Minibinder swaps against an arsenical resistance operon repressor

The binder covers a mostly helical surface on the arsenical resistance operon repressor from Acholeplasmataceae. One target helix presents a proline near its start, a tyrosine in its middle and lysines further along, with an aspartate and an arginine beside the tyrosine. The structures and binding outcomes given here are all computed predictions, with no affinity measurements behind them.

Target sequence: MRKQYQEMAQIHKVLGDPIRIEIIDILSYGARCVCHLLESFSITQPTLSYHLKLLEKNQIIHASKKGTWVYYELNYKFLNAFYEEFKY

Starting binder, 91 residues: SLREKLERLKKEFEEVKQAVYLILEENPEFDEDVKELIIDLVEPLLKKFGGEEIVKEVKEKIEKAENPEEIKEILEEVYELLVEKVEERHQ

Co-folded model of the target and the binder:
Amino acid sequence: MRKQYQEMAQIHKVLGDPIRIEIIDILSYGARCVCHLLESFSITQPTLSYHLKLLEKNQIIHASKKGTWVYYELNYKFLNAFYEEFKY
Amino acid sequence: SLREKLERLKKEFEEVKQAVYLILEENPEFDEDVKELIIDLVEPLLKKFGGEEIVKEVKEKIEKAENPEEIKEILEEVYELLVEKVEERHQ
């Protein structure tokens, strides 16, 4: 059980950044590749890459393949389950 | 030209350094997950300007680091190593 609390706290720390929230907001409209995400921000590619890796490592987003392209998208299964635990 | 390559290295190094400093600022606990994030950001720069031998050496140094100050020192060493590699290859 203490592992669950640590994981929940970690998710909240990750969500506590305005750039990462904006990434999530953009992805709520559909999957995006890194190059298109980068166009929406005034940050460098390494900084965006860090934010994406942190979100992916914490299961908030995941990469998916559509043909030969790799896209990032929200992990709705994880996010829905995460917020259901808080409703009660 | 050599100048153009060194200018590109300097720009890309500063961008990676900025991202690594952000990682260190956001993750004061400084654990193995933090080191993995740093390695993931640094590795492309190392491959582009240095090569696989430097990648292996730098990954080992980062894995052995005990605190954030050592990471900052490693980054400055990385820059000097990459400058030397670029200069050697340009001859």
């Amino acid at each position: 059980m203490r592992k669950q609390y640590q994981e929940m706290a970690q998710i909240h720390k990750v969500l506590g950044d305005p750039i990462r929230i904006e990434i999530i907001d953009i992805l709520s409209y559909g999957a995006r590749c890194v190059c298109h995400l980068l166009e929406s921000f005034s940050i460098t590619q390494p900084t965006l890459s860090y934010h994406l890796k942190l979100l992916e490592k914490n299961q908030i987003i995941h990469a998916s393949k559509k043909g030969t392209w790799v896209y990032y998208e929200l992990n709705y299964k994880f996010l829905n389950a995460f917020y259901e635990e808080f409703k009660y | 030209s050599l100048r153009e390559k060194l200018e590109r290295l300097k720009k890309e190094f500063e961008e990676v350094k900025q991202a690594v400093y952000l990682i260190l600022e956001e993750n004061p606990e400084f654990d193995e997950d933090v080191k993995e994030l740093i390695i993931d950001l640094v590795e492309p720069l190392l491959k582009k300007f240095g090569g696989e031998e430097i990648v292996k050496e730098v990954k080992e140094k980062i894995e052995k680091a005990e605190n954030p100050e050592e990471i900052k020192e490693i980054l400055e060493e990385v820059y000097e190593l990459l400058v030397e590699k670029v200069e050697e290859r340009h001859q």

The binder's first helix supplies most of the starting interface. Its Glu15, Val16 and Ala19 gather around target Pro46, while Leu22, Ile23, Glu26 and the loop residue Asn27 meet target Tyr50. From the second helix, Glu36 forms a salt bridge with target Lys57, and Leu37 rests against target Lys53. Each round makes one swap in the running best.

Round 1 makes the swap I23Q in the first helix, and predicted binding is far weaker. Binder Ile23 lies against the ring of target Tyr50, whereas the glutamine variant cannot be placed on the target with confidence. A polar amide is probably a poor substitute for hydrocarbon against this ring. Ile23 stays.

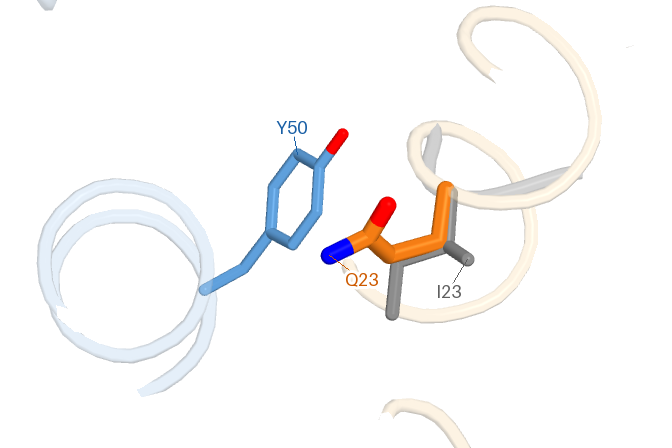
I23Q laid onto the earlier design's pose near target Tyr50, with the old side chain gray, the new one orange and the target's residues blue. These views use one predicted model apiece and draw its polar contacts as dashes; a bond that most other predictions lack is treated as absent in the text.

Round 2 tries E26W near the end of that helix, and it underperforms badly in silico. Binder Glu26 forms a salt bridge with target Arg20 and both touches and hydrogen bonds to Tyr50, although it sits near the like charge of target Asp17. Tryptophan leaves the binding mode uncertain, which suggests that the carboxylate's partners matter more than that repulsion. The swap is dropped.

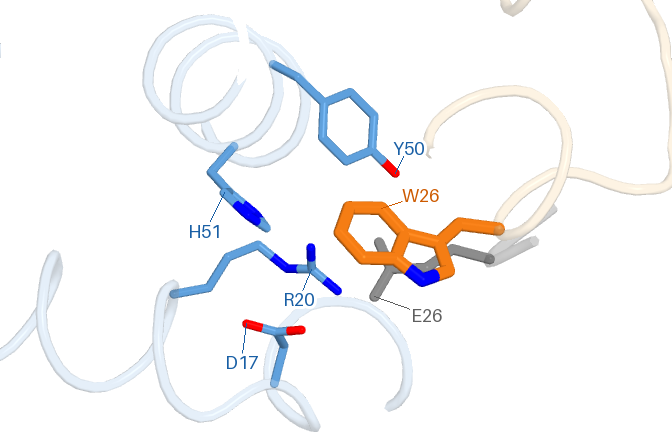
E26W with target Asp17, Arg20, Tyr50 and His51.

In round 3, E15M has a negative predicted effect. Binder Glu15, earlier in the first helix, leans on target Thr44 and Pro46, and methionine reaches the same residues. The contacts do not explain the loss, and glutamate is retained.

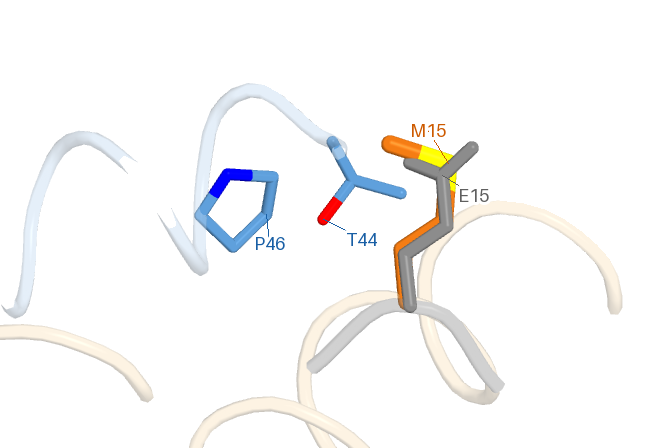
E15M beside target Thr44 and Pro46.

Round 4 brings I23F, which is far inferior by the score. Isoleucine's contact with target Tyr50 gives way to a complex with no dependable arrangement. Phenylalanine is hydrophobic too, so this result and the glutamine one together suggest that the site depends on isoleucine's compact, branched shape. The starting design remains the running best.

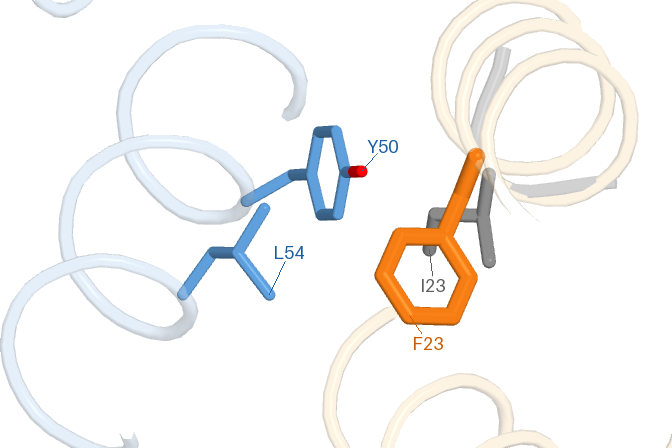
I23F laid onto the earlier design's pose, with target Tyr50 and Leu54.

With A19K in round 5, predicted binding is much weaker. The methyl group of binder Ala19 sits against target Pro46, and the lysine variant finds no convincing placement. The two helices probably approach too closely here to admit a long, charged side chain. Alanine is kept.

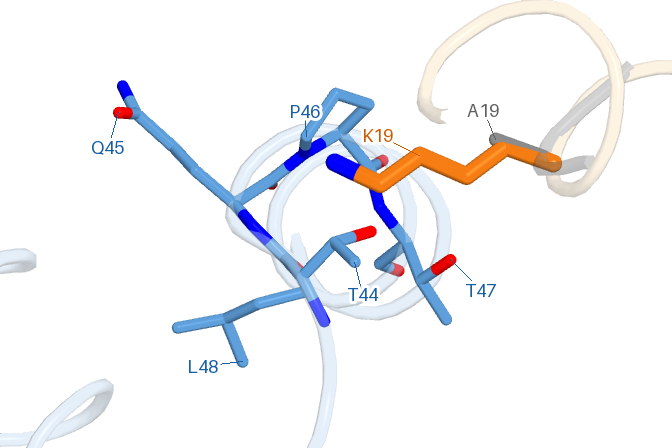
A19K laid onto the earlier design's pose, with target Thr44, Gln45, Pro46, Thr47 and Leu48.

Round 6 tests E26Y, and the predicted effect is strongly negative. Tyrosine can hydrogen bond, but it lacks the charge that pairs binder Glu26 with target Arg20, and no reliable complex emerges. As with tryptophan, the lost charge, the added ring or both may be responsible. Glu26 stays.

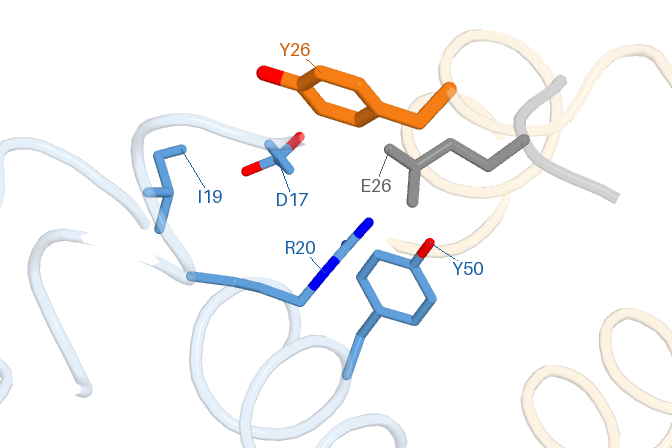
E26Y among target Asp17, Ile19, Arg20 and Tyr50.

Round 7 puts L22T in the first helix, and the variant underperforms by a wide margin in silico. Binder Leu22 covers part of target Tyr50, while with threonine the binder's position becomes doubtful. The shorter, more polar side chain probably covers the ring less well, and it is also less favorable in a helix. The swap is discarded.

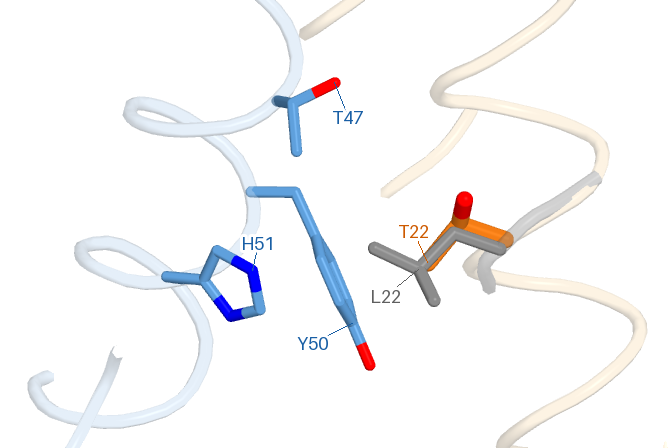
L22T with target Thr47, Tyr50 and His51.

L22Y, in round 8, is inferior by the score. The new tyrosine keeps leucine's contact with target Tyr50, reaches target His51 and hydrogen bonds to target Asp17. Retained packing may be why it costs less than threonine, but the contacts leave its deficit against leucine unexplained. A design can gain contacts and still lose ground, and Leu22 is kept.

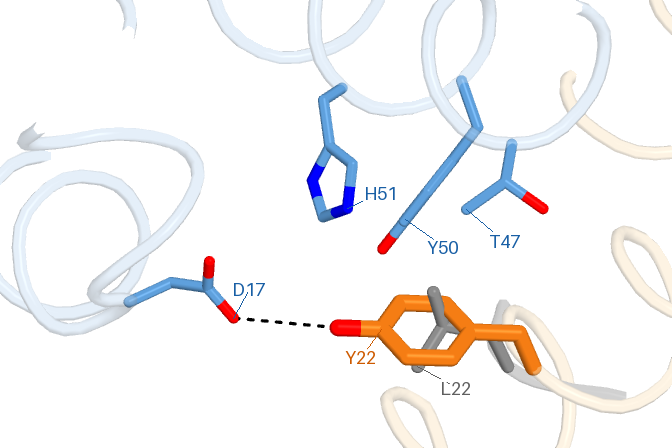
L22Y with target Asp17, Thr47, Tyr50 and His51.

Round 9 makes L41I in the second helix, and predicted binding is stronger. Binder Leu41 only grazes target Pro46, Ser49 and Tyr50, whereas isoleucine settles against Ser49, Tyr50 and Lys53. The two side chains are the same size, so branching closer to the backbone seems to put the bulk where the target helix can meet it. This variant becomes the running best.

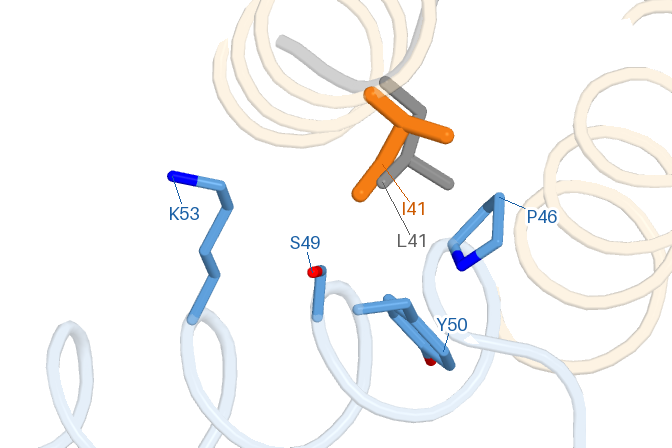
L41I facing target Pro46, Ser49, Tyr50 and Lys53.

Round 10 adds A19S to that design, with a large negative predicted effect. Serine keeps alanine's contact with target Pro46 and hydrogen bonds to its backbone. Elsewhere, binder Asp33 gains packing and a salt bridge with target Lys57, while binder Leu37 loses the contact it has with that lysine in the running best. Burying a hydroxyl may cost more than the new bond repays, and both serine and lysine fit a preference for something small and nonpolar here. Ala19 stays.

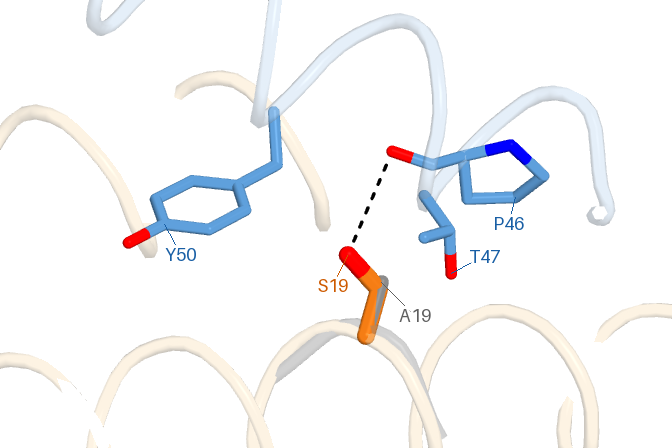
A19S beside target Pro46, Thr47 and Tyr50.

Q18N in round 11 leaves predicted binding about the same. Binder Gln18, in the first helix, merely brushes target Thr44 and Thr47, and the shorter asparagine makes no lasting contact. Binder Asp33 again replaces Leu37 at target Lys57, so that shift alone is unlikely to explain the previous round's loss. The swap is not carried forward.

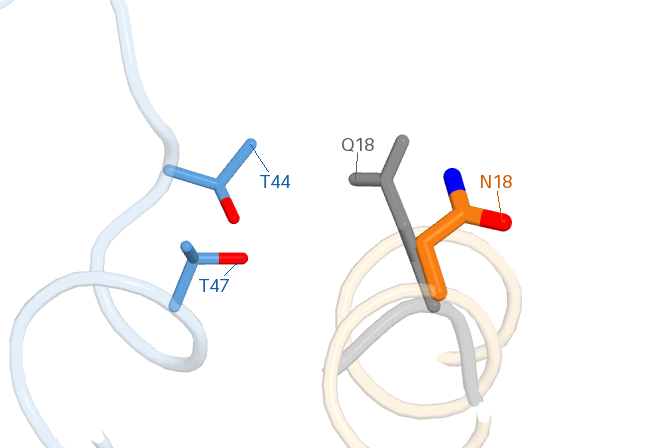
Q18N near target Thr44 and Thr47.

Round 12 tries E29Q in the loop after the first helix, and the predicted effect is neutral. Neither side chain holds a contact with the target, which probably explains why the charge matters little. The salt bridge from binder Asp33 to target Lys57 appears here too, without evident benefit. The running best is unchanged.

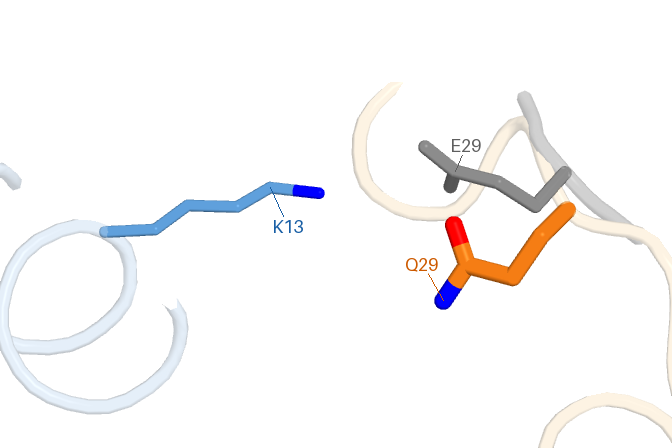
E29Q with target Lys13.

Round 13 places N27H at the start of the same loop, and it outperforms the running best in silico. Histidine preserves asparagine's hydrogen bond to target Tyr50 and adds packing against Tyr50 and Leu54. Binder Asp33 takes over from Leu37 at target Lys57, and a backbone hydrogen bond between binder Glu26 and target Lys13 is lost. The likeliest source of the gain is the imidazole ring, which offers a flat packing surface along with polar nitrogens. N27H joins L41I in the running best.

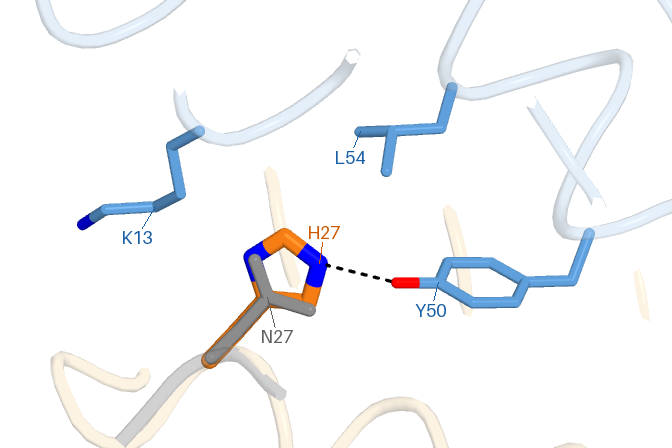
N27H with target Lys13, Tyr50 and Leu54.

In round 14, L22I is about level by the score. Isoleucine lies against target Tyr50 as leucine does. Set beside threonine and tyrosine, this suggests that binder position 22 suits a medium-sized aliphatic side chain, with some freedom in where it branches. Leucine remains.

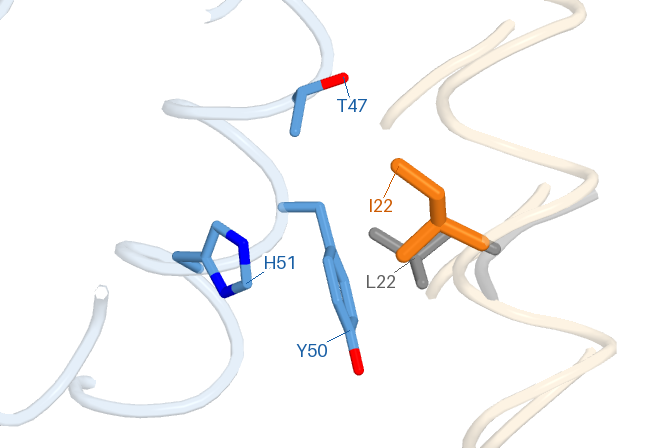
L22I beside target Thr47, Tyr50 and His51.

Round 15 makes H27W, and predicted binding hardly changes. Tryptophan keeps the hydrogen bond to target Tyr50 and the contact with Leu54, but trades packing on Tyr50 for target Gln10, Lys13 and Val14. The backbone hydrogen bond between binder Glu26 and target Lys13 also returns. These gains and losses may roughly cancel, and His27 is retained.

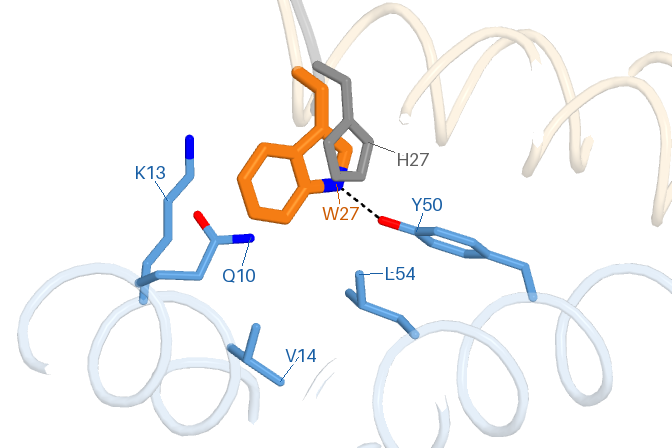
H27W among target Gln10, Lys13, Val14, Tyr50 and Leu54.

K5R, in round 16, performs on a par with the running best in silico. Binder position 5 lies early in the first helix, away from the target, and neither lysine nor arginine engages it. The swap also preserves the positive charge, so little would be expected of it. Lys5 stays.

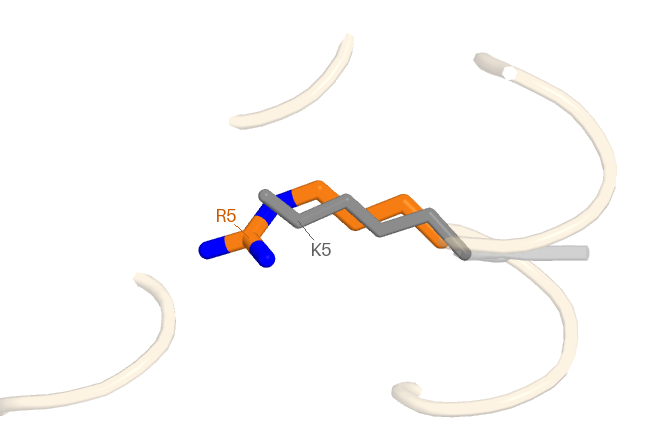
K5R, with no target residue close enough to be drawn.

Round 17 tests Q18M, with no appreciable predicted effect. Glutamine's faint contact with target Thr44 and Thr47 gives way to a methionine with no persistent partner on the target. Together with the asparagine result, this suggests that binder position 18 contributes little. The swap is not kept.

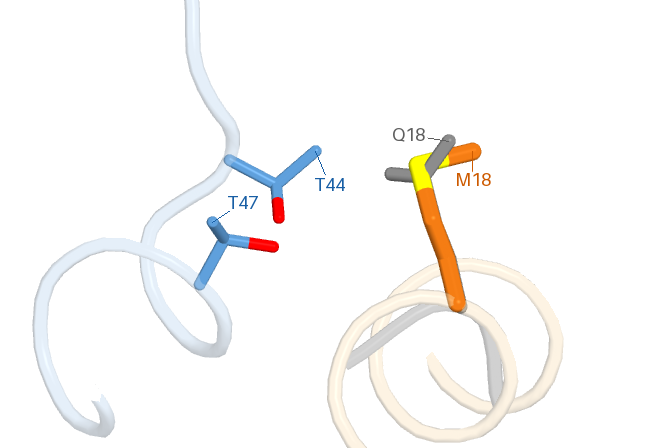
Q18M near target Thr44 and Thr47.

The overall best design carries L41I and N27H. It is far superior to the starting design by the score, and its interface is predicted with confidence.

Final binder sequence: SLREKLERLKKEFEEVKQAVYLILEEHPEFDEDVKELIIDIVEPLLKKFGGEEIVKEVKEKIEKAENPEEIKEILEEVYELLVEKVEERHQ

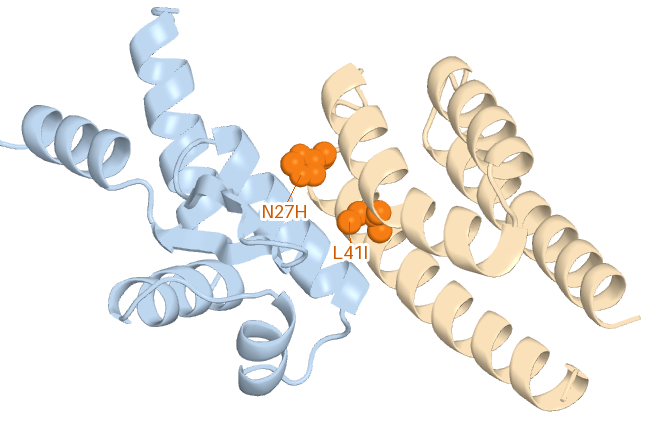
The whole final complex, with the target pale blue, the binder pale orange and the side chains that differ from the start, Ile41 and His27, as orange spheres.

The predictions favor a binder that surrounds target Tyr50 with closely fitting aliphatic side chains: leucine or isoleucine at binder position 22, isoleucine at 23, and isoleucine at 41, which also meets target Ser49 and Lys53. They favor polar partners for that tyrosine as well. Binder Glu26 hydrogen bonds to it while pairing with target Arg20, and position 27 does best with a ring that can hydrogen bond to it and reach target Leu54, histidine and tryptophan serving about equally.

At target Pro46, the predictions favor the small, nonpolar Ala19 on the binder, and glutamate over methionine at position 15. Binder Val16 on Pro46, Asp40 on target Lys53 and Asp33 paired with target Lys57 complete the modelled interface, though no swap tests them. Binder positions 5, 18 and 29 are indifferent to the swaps tried. The changes to avoid, on these predictions, are polar or long side chains at 19, threonine or tyrosine at 22, an amide or aromatic ring at 23, and an aromatic ring in place of the carboxylate at 26.